# Fitting an antibody to a rhodanese domain

How can antibody loops grip a surface that mixes oily side chains with polar loops? They must cover the hydrophobic groups while finding partners for the polar atoms they bury. Here the surface belongs to a rhodanese domain-containing protein from the Terrabacteria group.

Target: MKSISIKDYNSNMGTLIDIEDAITYNKSHATGAINIPYQKLIYNFKNYLNPNERYYIYCHGGVKSRRAVSILEIYKYDVTQVLL

Starting antibody Fv: VH: QVQLVQSGAEVKKPGSSVKVSCKASGGRARHRHIGWVRQAPGQGLEWVGSVQPIVLEANYARKFQGRVTITADKSSNIAYMELTSLRFEDTAVYYCARIVFVFKFKFTKNSPIVMDVWGQGTTVTVSS VL: QSALTQPPSASGSPGQSVTISCTGTYNDDDGSNPVSWYQQHAGKVPKLMIFEVSKRPSGVPDRFSGSKSGNTASLTVSGLQAEDEADYYCSSSVNGVNSAVFGGGTKLTVL

Computed backbone of the complex, before any changes:
Amino acid sequence: MKSISIKDYNSNMGTLIDIEDAITYNKSHATGAINIPYQKLIYNFKNYLNPNERYYIYCHGGVKSRRAVSILEIYKYDVTQVLL
Amino acid sequence: QVQLVQSGAEVKKPGSSVKVSCKASGGRARHRHIGWVRQAPGQGLEWVGSVQPIVLEANYARKFQGRVTITADKSSNIAYMELTSLRFEDTAVYYCARIVFVFKFKFTKNSPIVMDVWGQGTTVTVSS
Amino acid sequence: QSALTQPPSASGSPGQSVTISCTGTYNDDDGSNPVSWYQQHAGKVPKLMIFEVSKRPSGVPDRFSGSKSGNTASLTVSGLQAEDEADYYCSSSVNGVNSAVFGGGTKLTVL
């Protein structure tokens, strides 16, 4: 399972995804992050993600993003957890 | 490197609609977050709106709310801007541009918009 | 939508410095300064010259510089050259909304 520190992320690496709910995201989120709440992502990842593209996934506590990356790697997506 | 190629010039009558396309090539999909800017003859640049291609979330300038629809087709890497109920003052060059973000290690309520690659422009002329 | 005010024109002689102002900008709640500057030659597409107040994209000469003080951002062109004759637009985000607004533009003339 791939992970990096947020300090090592930059916008040229791939799309940054915040998987908190919309309310939490709208209060505050990492600059440049898009919002796909955890449940929407896990149940609809084929609608959001392209297997040939890179994605960087975070949440505030790290638990949801670890689970999301673990699941999506099983489906052969190029995903990396971002640790805050 | 990302390149943006727009559809050709259009001549339209008042009250009709126009749909301009913008095909992105090169780069990764995230480099295809497309914004739309217009410029009337002899006038300045004016923001129209944007669409995020992954979540298909659109954002429109208030002036265009209700008349503009901005969409993206993920499979073809084409973004579209459709403007309805055309008026003479909608005569302009319509540009698409790639929106990029310069990431900093911080949290914010919004993300700054920067447009680093521009399409060639599509001239829309509204005349009777 | 917030208005950004630029002077309609500016001029200078070759080798001089010219500063173009953009008033009506301000920091977001988190203190960021999201001001960009675009250059447009007659009949051409706009080109990004400055982003995040003072950063230059690759390929933009260092004689183009940006700064911000309070609600006013500035673009300074030093060592003015004939090819700098163009229209210049500032752009900023609206606080709390992920969108852009442009200033009215400044026509820079090289005398």

All structures and binding outcomes here are computed predictions, with no affinity measurements behind them. Numbering is sequential along each chain. Antibody residues are marked heavy or light, and unmarked residues belong to the target. The starting design is the first lead.

## 1. Heavy R28V, R30E and K104Q

Is this variant predicted to bind worse than the current lead? Yes, worse. In CDR-H1, heavy Arg30 donates a hydrogen bond to the Asn12 backbone, whereas glutamate cannot and only grazes Thr15 and Glu53. That loss may outweigh new contacts, including heavy Gln104 against Thr31 and a salt bridge from heavy Glu57 to Lys40. Heavy position 28 makes no steady contact either way.

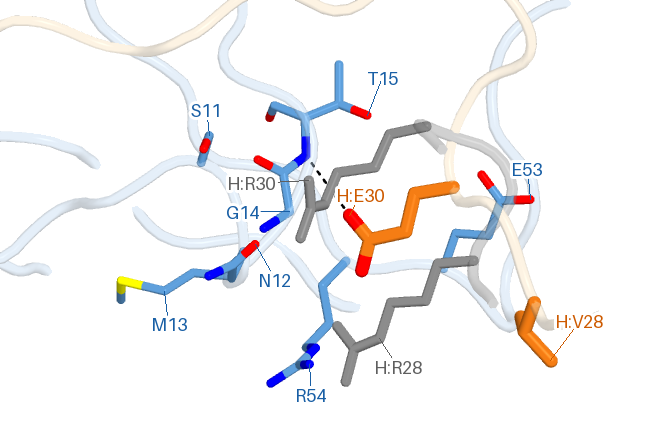
Heavy R30E and R28V near Asn12, Thr15 and Glu53, with old side chains gray, new ones orange and target residues blue. In every panel, a dashed line is a polar contact in that particular model; only those that persist from model to model count as bonds in the text.

## 2. Heavy V102P

Does this replacement reduce predicted binding? No, binding holds, and the lead stays. Proline restricts the CDR-H3 backbone but, like valine, only brushes Thr31.

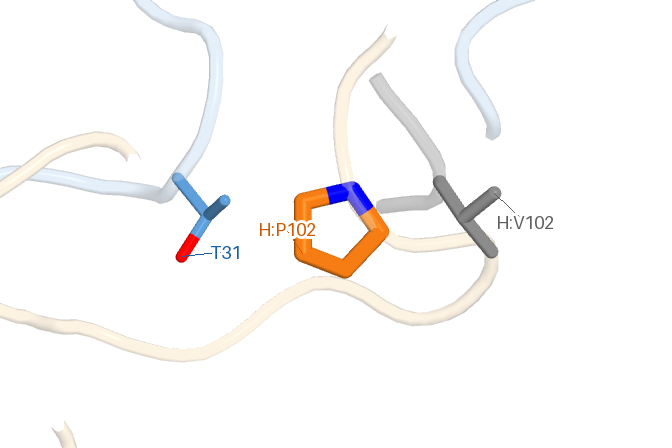
Heavy V102P beside Thr31.

## 3. Heavy R28K, V55I, F103S and F105Y

Would these replacements change predicted binding? Essentially no, so none is kept. In CDR-H2, the larger heavy Ile55 adds Ile34 to valine's contacts with Ile36 and Tyr48. Heavy Tyr105 reaches Lys7 as well as Ile6, heavy Ser103 still meets Thr31, and heavy Lys28 stays clear. Extra contact need not bring a net gain.

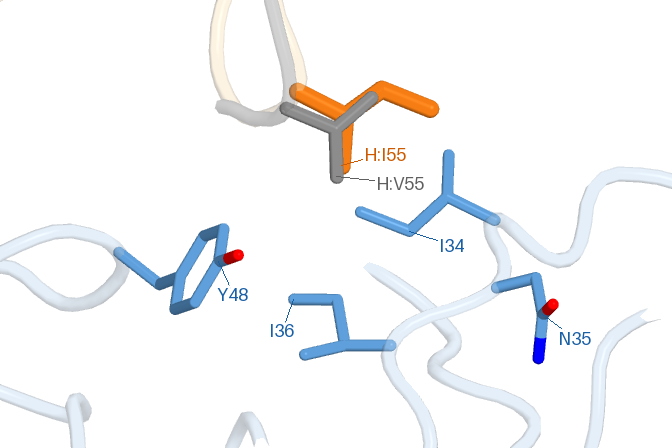
Heavy V55I beside Ile34, Ile36 and Tyr48.

## 4. Heavy K106G and N110H

Is this variant a worse binder than the current lead in the model? Yes, worse. Heavy Lys106 hydrogen-bonds with Thr31, backbone to backbone. Glycine loses that bond, perhaps because it loosens the loop. Heavy position 110 merely trades a faint touch on His29 for one on Thr31.

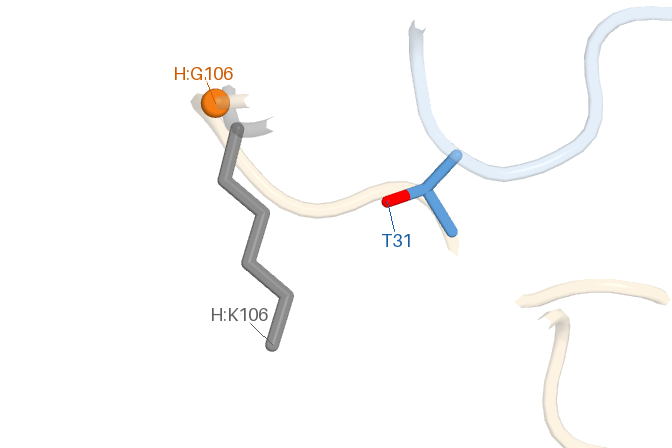
Heavy K106G beside Thr31.

## 5. Heavy H31N, Q52L, I54W and T108L

Do these replacements reduce computed binding? Yes, greatly, and no reliable bound structure emerges. In the lead, heavy Gln52 rests on Ile34, heavy Ile54 on Thr15, Ile34 and Tyr48, and heavy Thr108 pairs with the His29 backbone. Tryptophan may crowd its patch, but no single replacement can be blamed.

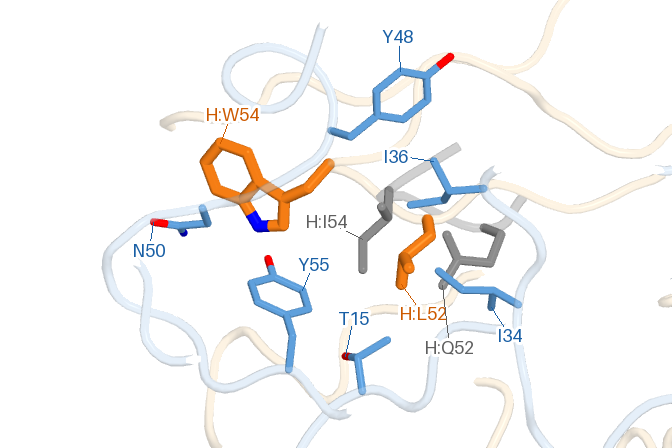
Heavy I54W and Q52L near Thr15, Ile34 and Tyr48.

## 6. Heavy H33M, F105T and S111D, with light V97H

Would this variant be expected to bind differently? Yes, more strongly, and it becomes the current lead. Heavy Asp111 keeps serine's hydrogen bond to the Gly32 backbone and adds one to His29. This may help offset heavy Thr105's weaker contact with Ile6 and the loss of heavy Lys106's bond to Thr31. Heavy Met33 and light His97 make no steady contact.

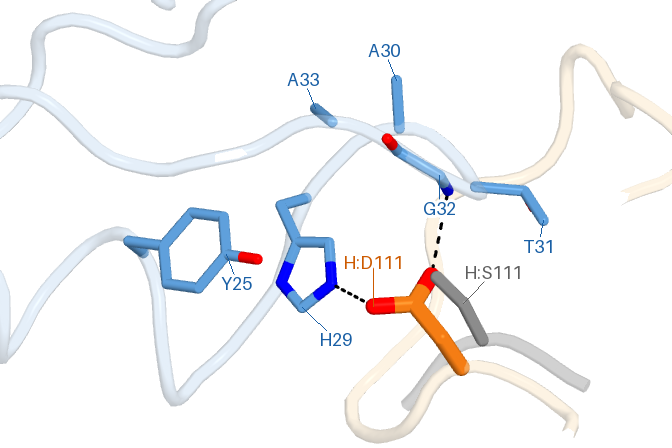
Heavy S111D near His29 and Gly32.

## 7. Heavy H31N and F103L

Is predicted binding worse than for the current lead? Yes, worse. Heavy Phe103 now lies against Ile6, Tyr9 and Leu16, while the smaller leucine retains only Tyr9. Heavy Asn31 also gives up histidine's packing on Thr15. Either loss could matter.

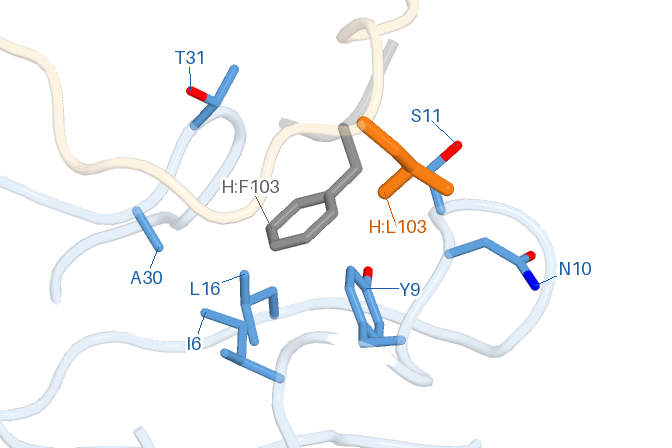
Heavy F103L near Ile6, Tyr9 and Leu16.

## 8. Heavy F103I

Does this replacement reduce modelled binding? Yes, it does. Isoleucine meets Tyr9 and Asn10 but misses Ile6 and Leu16, and heavy Ile54 loses Tyr48. In this loop arrangement, the ring's reach seems useful.

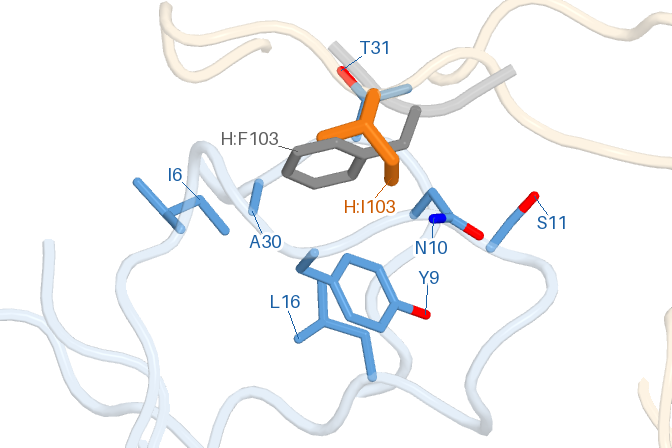
Heavy F103I near Ile6, Tyr9, Asn10 and Leu16.

## 9. Heavy F107R

Would this replacement alter predicted binding? Yes, it weakens it sharply. Heavy Phe107 nestles among Ser28, His29, Ala30, Tyr58, His60 and Leu84. Arginine keeps only the histidines and hydrogen-bonds to His60. A flexible, charged side chain apparently substitutes poorly for the broad nonpolar ring.

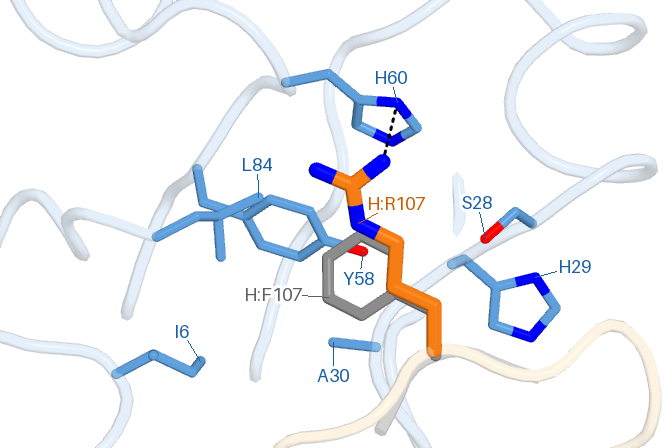
Heavy F107R among His29, Ala30, Tyr58, His60 and Leu84.

## 10. Heavy V102P

Is this variant predicted to bind worse than the current lead? No, better, and it takes over. The backbones of heavy Pro102 and Phe103 now bond to Ser11, while heavy Phe101 loses its bond there. The heavy Phe103 ring shifts from Ile6 and Tyr9 to Asn10 and Asn12. Proline may stabilize this arrangement. It was neutral in variant 2, so its value depends on the surrounding sequence.

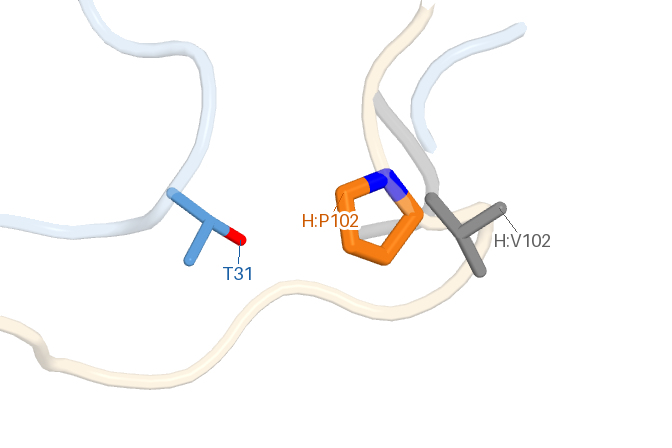
Heavy V102P beside Thr31.

## 11. Heavy F103I, D111S and V114Y

Do these replacements reduce expected binding? No, they increase it, giving a new lead. Heavy Ile103 keeps the Ser11 backbone bond and Asn10 contact, though not Asn12. With this position already away from Ile6, the ring may be more dispensable than in variant 8. Heavy Ser111 retains both hydrogen bonds and adds packing on Thr31, and heavy Phe101 regains Ser11. Heavy Tyr114 makes no steady contact. The gain belongs to the set.

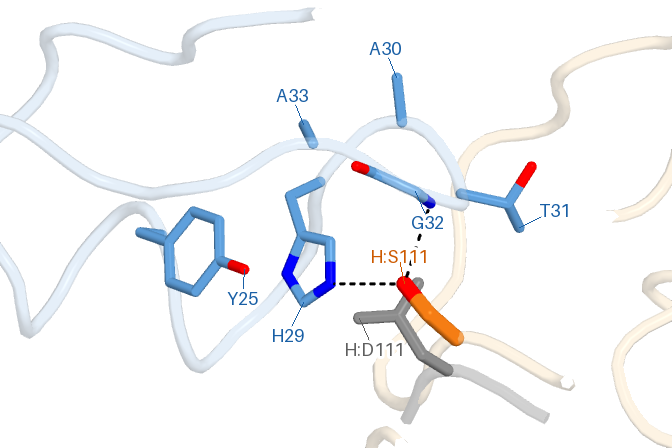
Heavy D111S near His29, Thr31 and Gly32.

## 12. Heavy T108Y and K109L

Would this variant bind differently in the model? Yes, far more weakly. Heavy Tyr108 preserves threonine's backbone bond with His29 and packing on Thr31. Heavy Lys109 only skims Asn26, Lys27 and His29, and leucine skims Lys27 alone. These contacts do not explain so large a drop.

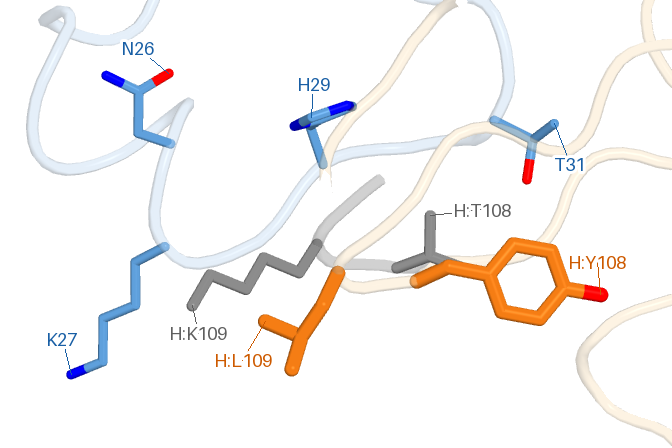
Heavy T108Y and K109L near Asn26, Lys27, His29 and Thr31.

## 13. Heavy T105I and T108R

Is this variant's predicted binding worse than the current lead's? No, better, and both replacements are carried forward. Heavy Thr105 packs against Ala30, while the nonpolar isoleucine also reaches Ile6 and Tyr9. Heavy Phe107 gains Ile6 too, and heavy Arg108 keeps threonine's contacts. Fuller hydrophobic coverage is a plausible cause, though neither replacement is tested alone.

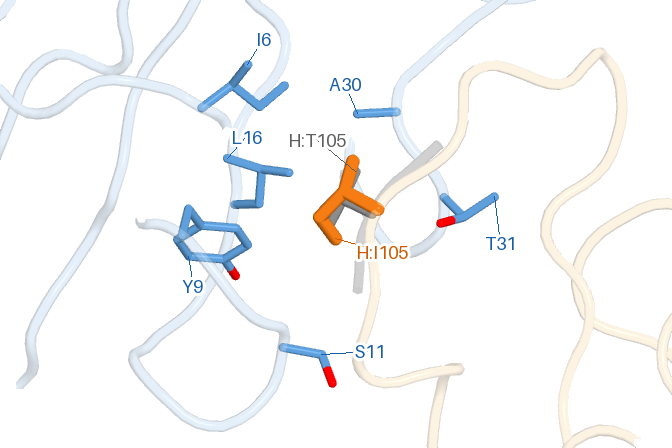
Heavy T105I near Ile6, Tyr9 and Ala30.

## 14. Heavy F101I, K106F, F107P and R108E

Do these replacements reduce predicted binding? Yes, severely, leaving no dependable bound structure. In the lead, the backbones of heavy Phe101, Lys106 and Arg108 bond to Ser11, Thr31 and His29, respectively. Proline removes the heavy Phe107 ring and could distort the loop, but the four effects cannot be separated.

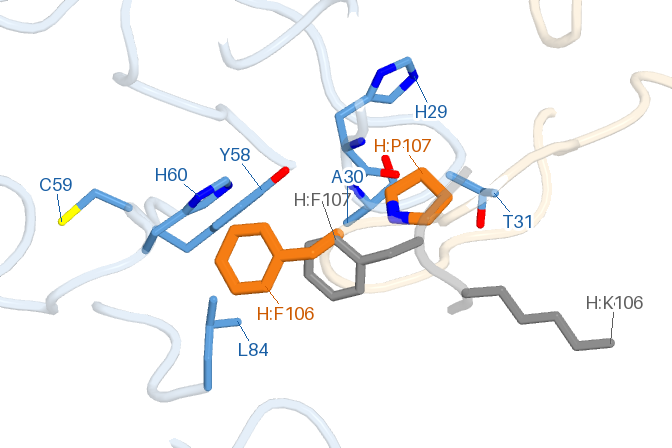
Heavy K106F and F107P, laid onto the earlier design's pose, near His29, Thr31, Tyr58 and Leu84.

## 15. Heavy F101Y and R108Y

Would this pair change computed binding? Yes, it becomes much weaker. Heavy Tyr101 keeps the Ser11 bond and Gly32 contact. Heavy Tyr108 keeps the His29 bond but leaves Thr31, as does heavy Pro112, and heavy Phe107 loses Ile6. Heavy Tyr108 also appears in variant 12, making it a suspect, though it is never isolated.

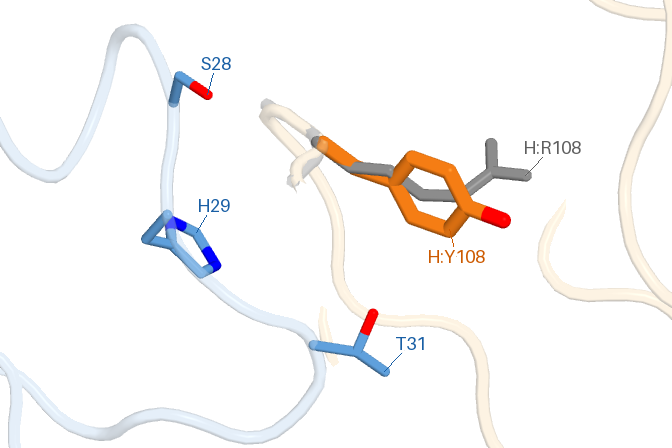
Heavy R108Y near Ser28, His29 and Thr31.

## What the target asks of a binder

Variant 13 is the best design overall, predicted to bind far better than the start, with a confidently modelled interface.

Final sequence: VH: QVQLVQSGAEVKKPGSSVKVSCKASGGRARHRMIGWVRQAPGQGLEWVGSVQPIVLEANYARKFQGRVTITADKSSNIAYMELTSLRFEDTAVYYCARIVFPIKIKFRKNSPIYMDVWGQGTTVTVSS VL: QSALTQPPSASGSPGQSVTISCTGTYNDDDGSNPVSWYQQHAGKVPKLMIFEVSKRPSGVPDRFSGSKSGNTASLTVSGLQAEDEADYYCSSSVNGHNSAVFGGGTKLTVL

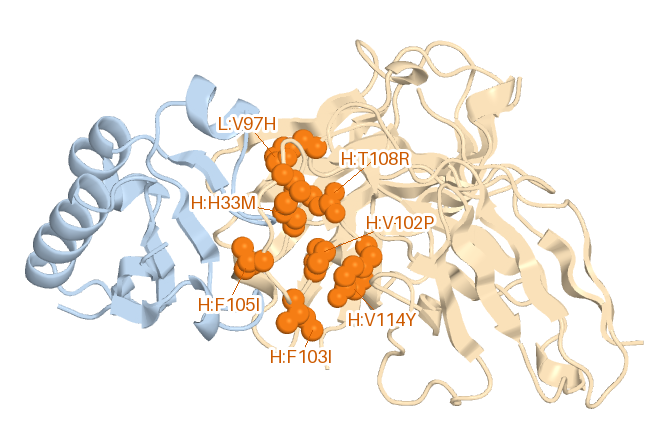
The final complex, with the target pale blue, the binder pale orange and side chains that differ from the start as orange spheres.

The predictions favor a CDR-H3 whose backbone pairs with the target's loops: heavy positions 101 to 103 with Ser11, 106 with Thr31, and 108 with His29. Proline suits heavy 102 once its surroundings allow it, and a small polar residue at heavy 111 bonds to His29 and Gly32.

The favored nonpolar contacts come from heavy Phe107, against Ile6, Ala30, Tyr58 and Leu84, and heavy Ile105, over Ile6 and Tyr9. Modest aliphatic side chains at heavy 54 and 55 cover Ile34, Ile36 and Tyr48. Histidines supply further hydrogen bonds, heavy His31 to Glu53 and light His97 to Tyr25.

The clearest predicted warning is against trading heavy Phe107 for arginine. Combined replacements also cast doubt on heavy Glu30, Trp54, Gly106 and Tyr108.